# Editing a nanobody against an LprI-like domain

The target was a lysozyme inhibitor LprI-like N-terminal domain-containing protein, and the binder a 118-residue nanobody. All structures and binding outcomes here were computed; none was measured.

Target sequence: MESHKNTLRGILTVIIIALSSYGTFAQSQTAANIQAGSSYEKADRELNLVYKQILIDYAKQPLFIKKFKIAQRLWVQLRNAELGAKFPETGSYGSAQPMCKSGYLEQLTRERTKFLRVWLTGIQEGDVCSGSVKTK

Starting design: QVQLQESGGGLVQAGGSLRLSCAASGTIIIFNKMGWYRQAPGKEREFVATIRFGGGTNYADSVKGRFTISRDNAKNTVYLQMNSLKPEDTAVYYCAVLQYGLPDDVYWGQGTQVTVSS

Backbone model:
Amino acid sequence: MESHKNTLRGILTVIIIALSSYGTFAQSQTAANIQAGSSYEKADRELNLVYKQILIDYAKQPLFIKKFKIAQRLWVQLRNAELGAKFPETGSYGSAQPMCKSGYLEQLTRERTKFLRVWLTGIQEGDVCSGSVKTK
Amino acid sequence: QVQLQESGGGLVQAGGSLRLSCAASGTIIIFNKMGWYRQAPGKEREFVATIRFGGGTNYADSVKGRFTISRDNAKNTVYLQMNSLKPEDTAVYYCAVLQYGLPDDVYWGQGTQVTVSS
């Protein structure tokens, strides 16, 4: 009776370990693609917040606002072209393609956000090249 | 310039199925969030489903389990498979495309009528 108890505990432990391992295997390239798309969307939301805040902060400078909106539209076109150059072949990059494209777009988006954030934080007073950027 | 071509609407009996398609064209809109909205007579346009470029989806509670959104990224096309249709699903269905990086730019299709008879 003691031996059968120990055998049952051993079997239950193996079953639990196997179930935990099976749950780990349920994560797939599909899940990775979805997570990468979600991460990219988070970076896009941050860019949009910075962009909109610049429009608010500089609303009394209509010439800047006009040119700034043009710059952002052109940046979107450039971003798409750079993605196309990175992944030029249609259908050639396998099941990970959505993850890889989303990751590259996220990187480009974070770089743009960093670039635009200068208009919110400002430039040191006395910089003769500050242009439209506010001084701090 | 963005163009959206919707198709697949029609008349169907309750419990039936329809599949909507929307093809988006224009270079600036690739790698977008795409979705479906609907508007019944006398009601405001309401959210149905969205799909991100990577395949993540979101659904209105009223259609969960009955509707499935999917996309073909190579064709820039979004689909809405509508099963177990109810008379309450009767509406004009609109395709929507959101351009990442341009938060004010939402592109709408002309709409396709779905009518579910009891």

Numbering runs sequentially along each chain, without an antibody scheme.

The starting design laid CDR3 against the target's helices. Binder Y100 rested on target Y40, E41 and D44, with a backbone hydrogen bond to R79, while G101's backbone bonded to target D44 and Q72. Binder Q99 and L102 met target V76, L102 also reaching Q72 and R73, and P103 lay against target N48, Y51 and K52. Binder K33 and R52 formed salt bridges with target E41, as D105 did with target R73. Binder F31 covered target L83, K101 and L105, and F53 touched target P98 and K101.

Each mutant was built from and compared with the best design so far, called the reference. All edits were to the binder.

## 1. G55N/D104T

With G55N/D104T in place, predicted binding was much worse. G55 in CDR2 had only grazed target I34, and D104 in CDR3 target K52, yet the mutant could not be placed reliably. Such light contacts did not explain the loss.

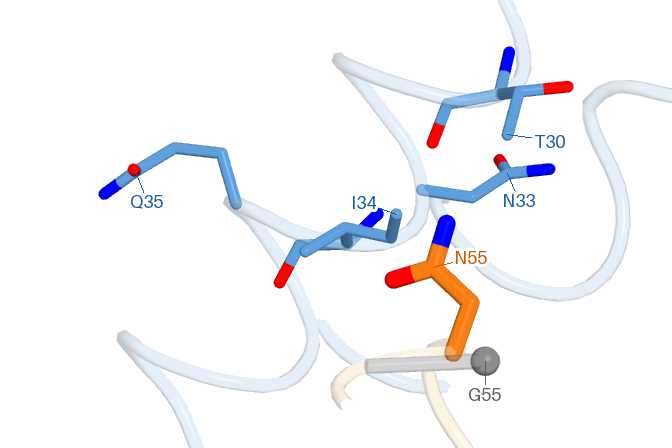
G55N laid onto the earlier pose near target N33, I34 and Q35, with the old side chain gray, the new one orange and target residues blue. These views use one predicted model apiece and draw its polar contacts as dashes; a bond that most other predictions lack is treated as absent in the text.

## 2. G56L/G101Q

The computed effect of G56L/G101Q was strongly detrimental. G56 in CDR2 had brushed target I34, and G101 had held its backbone against target D44 and Q72. No dependable pose emerged. Either new side chain could have crowded a space that suited glycine.

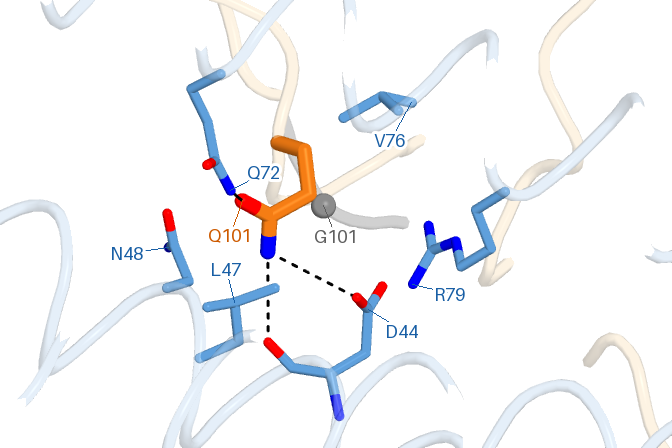
G101Q with target D44, N48, Q72 and R79.

## 3. Y100V/Y107E

Y100V/Y107E rendered the binder far less potent in the prediction, and its placement became uncertain. Valine lacks the broad ring that had covered target Y40, E41 and D44, a plausible cost. CDR3's Y107 had only skimmed target R73, but its share could not be separated.

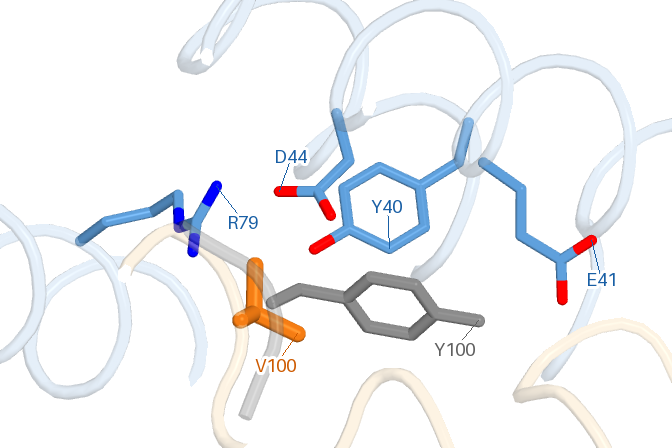
Y100V with target Y40, E41, D44 and R79.

## 4. G101P

With G101P, the binder was expected to bind far less tightly. The backbone hydrogen bonds to target D44 and Q72 gave way to an unresolved pose. Proline has no amide hydrogen to donate and restricts backbone angles, so it probably could not reproduce glycine's fit.

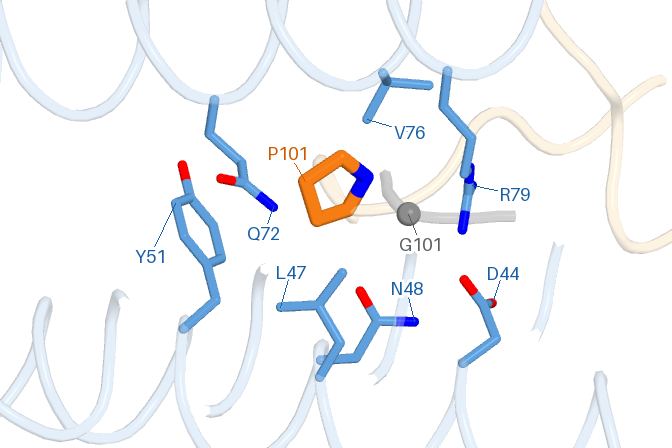
G101P with target D44, Y51, Q72 and R79.

## 5. R52K/P103A

Compared with the reference, R52K/P103A showed a large loss of predicted affinity, with no trustworthy pose. Lysine kept the charge with which CDR2's R52 had paired with target E41. Alanine gave up the rigid ring lying against target N48, Y51 and K52, perhaps the costlier change, though neither was isolated.

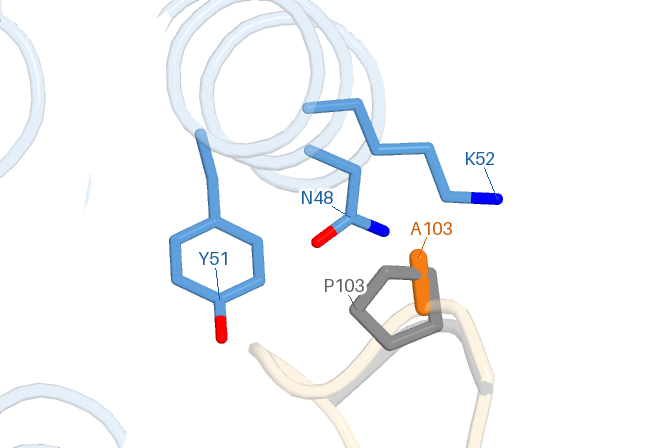
P103A with target N48, Y51 and K52.

## 6. K33R/Y100N

With K33R/Y100N in place, modelled binding was far poorer, and the complex was poorly defined. Arginine could in principle have kept the CDR1 salt bridge to target E41, though with a bulkier tip. Asparagine offered much less surface than tyrosine to target Y40, E41 and D44. Either might have contributed.

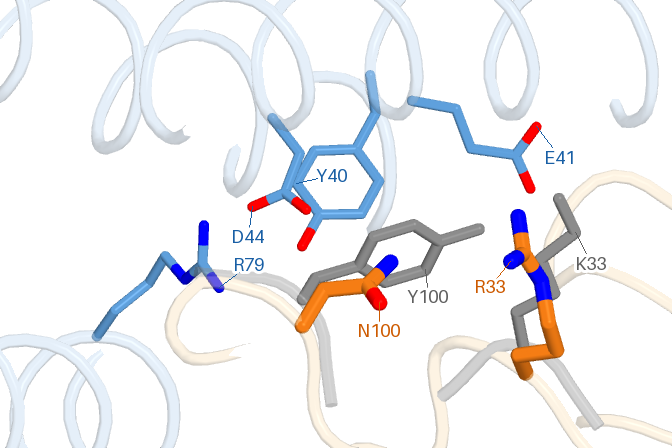
Y100N and K33R with target Y40, E41, D44 and R79.

## 7. Y100P/L102Y

The predicted effect of Y100P/L102Y was severely detrimental, leaving no credible pose. Proline constrained the backbone that had bonded to target R79 and removed the aromatic ring. Tyrosine added bulk where leucine had fitted against target Q72, R73 and V76. Both were plausible disruptions.

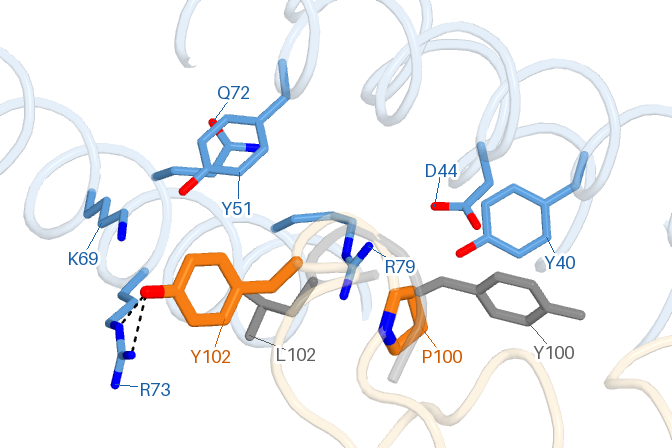
L102Y and Y100P with target Y40, D44, Q72, R73 and R79.

## 8. P103L

P103L left the binder much less potent by computation, without a settled position on the target. Leucine is also nonpolar, so hydrophobicity apparently was not enough beside target N48, Y51 and K52. Proline's compact shape or its hold on the loop probably mattered.

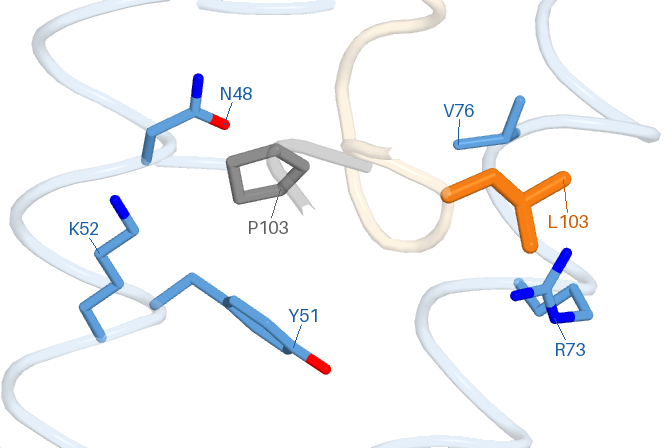
P103L laid onto the earlier pose near target N48, Y51 and K52.

## 9. G55T

With G55T, the binder was expected to bind less tightly. Threonine grazed target I34 just as glycine had, but neighboring binder F53 lost contact with target K101. A branched side chain may have shifted the CDR2 turn while adding nothing useful.

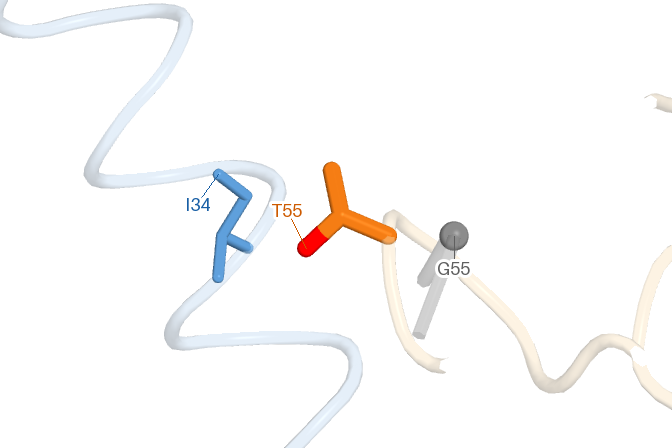
G55T near target I34, with the old binder laid onto the new pose.

## 10. T27R/G101E

Against the reference, T27R/G101E showed a steep drop in computed affinity and no reliable pose. T27 in CDR1 had hardly met target N80. Glutamate at 101 brought bulk and negative charge beside target D44, a likely conflict, although this pair could not establish it.

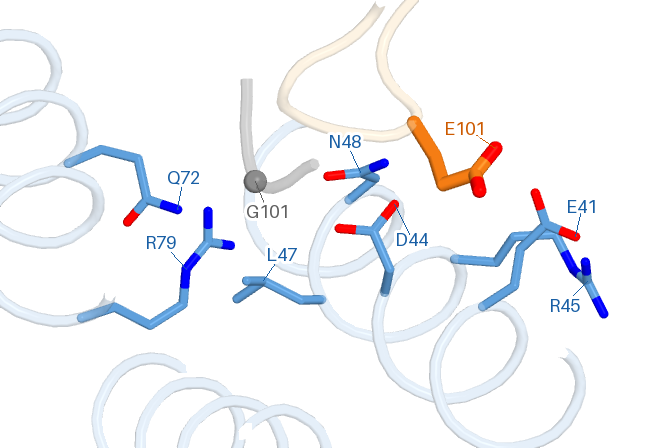
G101E laid onto the earlier pose near target E41, D44, Q72 and R79.

## 11. K33A/G56E

With K33A/G56E in place, the binder was predicted to bind much worse and could not be positioned with confidence. Alanine removed the charge that paired with target E41, while glutamate replaced the glycine near target I34. Either could have been responsible.

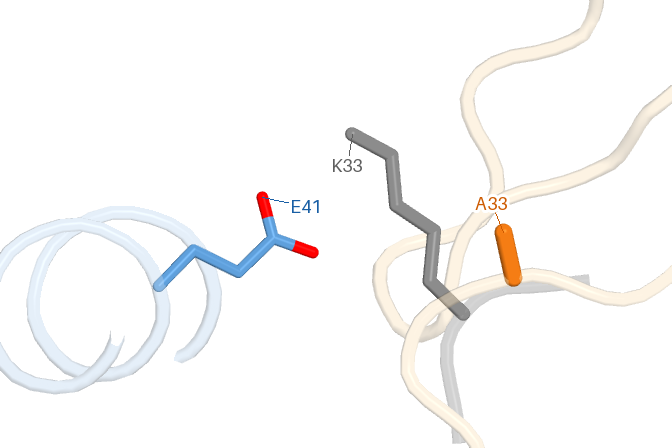
K33A with target E41.

## 12. G56S

The modelled effect of G56S was sharply detrimental. Glycine had made only glancing contact with target I34, yet even small serine left the pose undetermined. This suggested that the turn needed glycine's backbone freedom, consistent with the leucine and glutamate mutants.

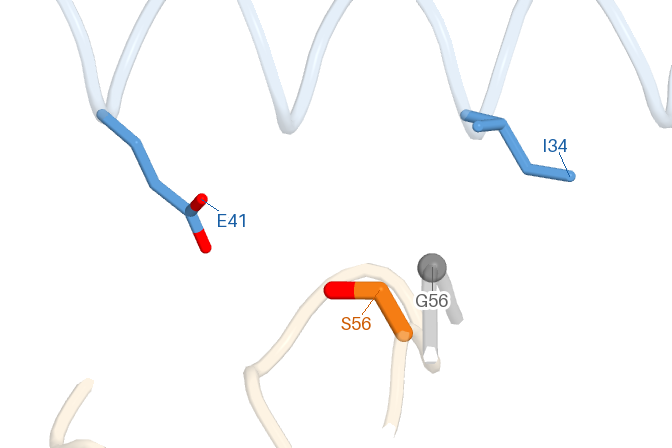
G56S with target I34 and E41.

## 13. I28V/I30T

I28V/I30T left the binder about equally potent in the prediction. In CDR1, residue 28 still brushed target N80 but no longer V76, and residue 30 lost its faint touch on N80. Binder F31 also left target L105, and F53 left target P98. These contacts seemed dispensable, and the reference stayed unchanged.

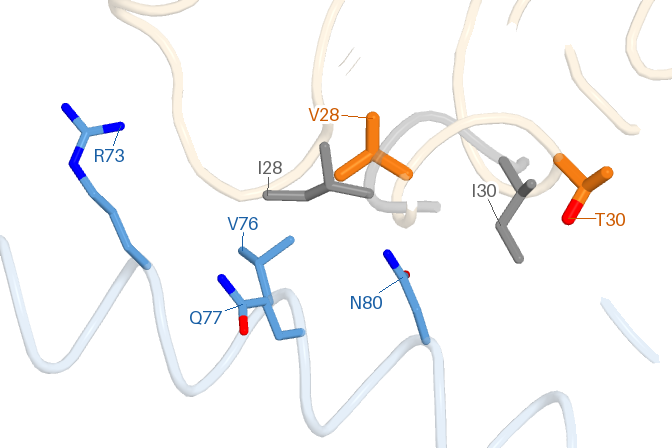
I28V and I30T with target R73, V76, Q77 and N80.

## 14. R52A/Q99P

With R52A/Q99P, the binder was expected to bind more tightly. Alanine still touched target E41 without the salt bridge, and proline lost glutamine's contact with target V76. Binder T27 gained a backbone hydrogen bond to target N80, while F53 left target P98 and K101.

The contacts alone did not explain the gain. Proline may have stiffened CDR3 usefully, or alanine relieved crowding near E41, which binder K33 also engaged. Both edits were carried into the new reference.

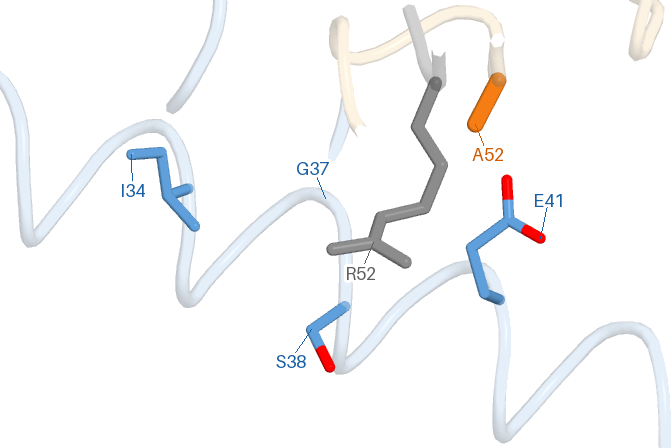
R52A with target I34, G37, S38 and E41.

## 15. F31L

Relative to the reference, F31L showed a gain in predicted affinity. Phenylalanine in CDR1 had by now sat against target N80, L83 and L105, and leucine met the same residues. The smaller, more flexible side chain may simply have fitted this partly hydrophobic patch better. F31L joined the reference.

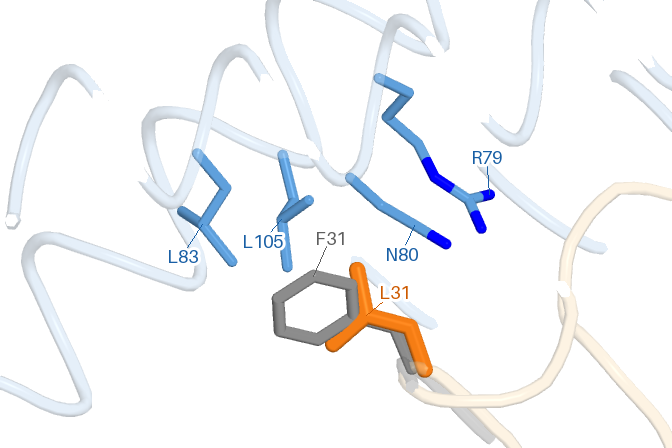
F31L with target R79, N80, L83 and L105.

## 16. I28N/I30E

With I28N/I30E in place, computed binding was much better. In the reference, I28 had leaned on target R73 and Q77, and I30 had grazed target N80. Asparagine made no lasting contact, but glutamate formed a salt bridge with target K101. Binder F53 gained contacts with target Y40, K101 and S102, while T27 lost its hydrogen bond and L31 left target L83 and L105.

Charge pairing and a reseated F53 were plausible reasons, especially as I28V/I30T had added no charge and changed little. Neither edit was tested alone, and both entered the reference.

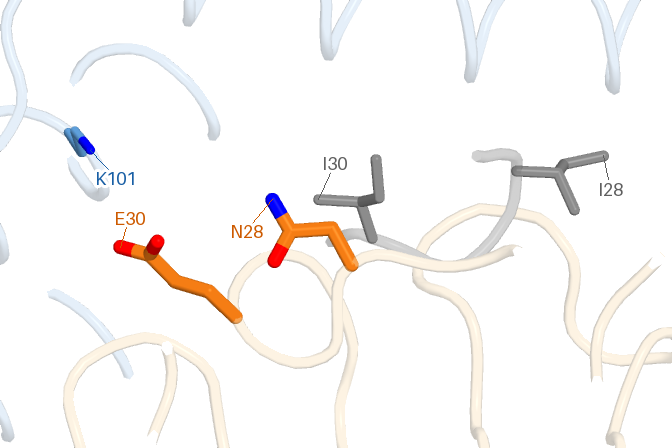
I28N and I30E with target K101, the old binder laid onto the new pose.

## 17. Y100F/D105G

The predicted effect of Y100F/D105G was detrimental. Phenylalanine kept target Y40, D44 and the backbone bond to R79, but lost target E41, with which tyrosine had by now formed a hydrogen bond. Glycine removed the CDR3 salt bridge to target R73. Binder D104 gained packing and a hydrogen bond with target Y51, apparently too little to compensate. The reference stood.

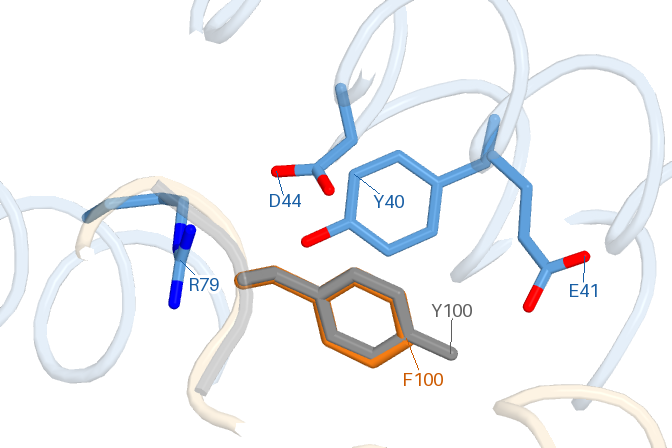
Y100F with target Y40, E41, D44 and R79.

## 18. Y100H/D104E

Y100H/D104E made the binder far less potent in the prediction. Histidine kept target Y40, D44 and R79 and added a hydrogen bond to D44, but lost E41. Residue 104 traded light contact with target K52 and L55 for a salt bridge to target K69. The shorter ring or a shifted loop may have outweighed the new bonds, though the contacts did not explain so large a drop.

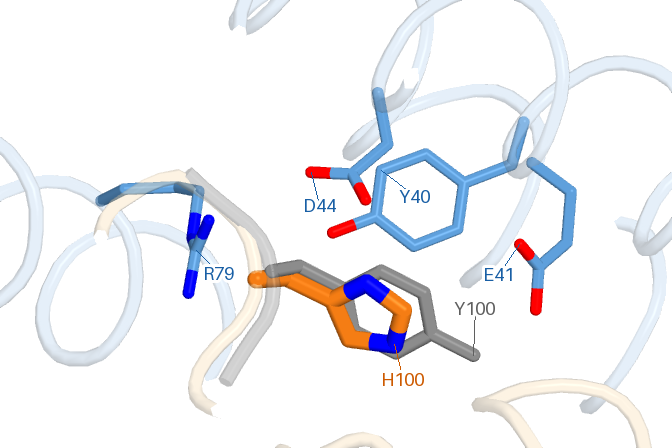
Y100H with target Y40, E41, D44 and R79.

## What the target wanted

The best design was mutant 16, carrying I28N/I30E/F31L/R52A/Q99P. It had a confidently modelled interface and was predicted to bind far better than the start.

Final design: QVQLQESGGGLVQAGGSLRLSCAASGTNIELNKMGWYRQAPGKEREFVATIAFGGGTNYADSVKGRFTISRDNAKNTVYLQMNSLKPEDTAVYYCAVLPYGLPDDVYWGQGTQVTVSS

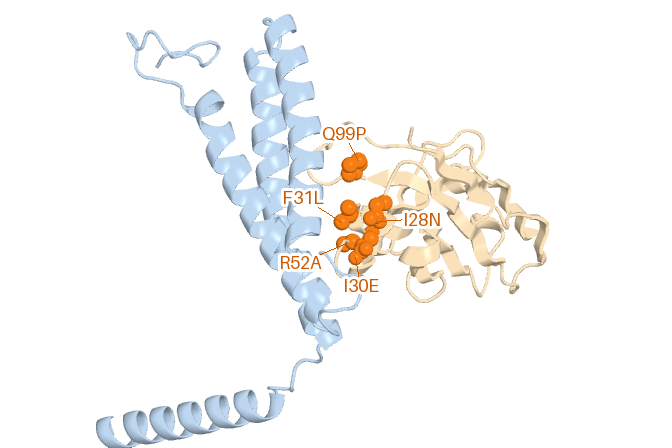
The whole final complex, target pale blue and binder pale orange, with side chains that differ from the start as orange spheres.

The predictions favored an intact CDR3 core: tyrosine at 100 across target Y40, E41 and D44, glycine at 101 bonding to target D44 and Q72, leucine at 102 against target Q72, R73 and V76, and proline at 103 against target N48, Y51 and K52. Single edits supported G101 and P103, whereas Y100 and L102 were changed only in pairs.

Around that core, the favored design matched charges: binder E30 to target K101, K33 to target E41, and D105 to target R73. It placed leucine at 31 beside target N80 and aromatic F53 against target Y40, K101, S102 and L105. Small A52 and rigid P99 were favored together, as were N28 and E30.

The predictions argued against replacing binder G55, G56, G101 or P103, and, less directly, against giving up Y100. Light contact did not make a glycine safe to edit, and a new salt bridge did not guarantee better predicted binding.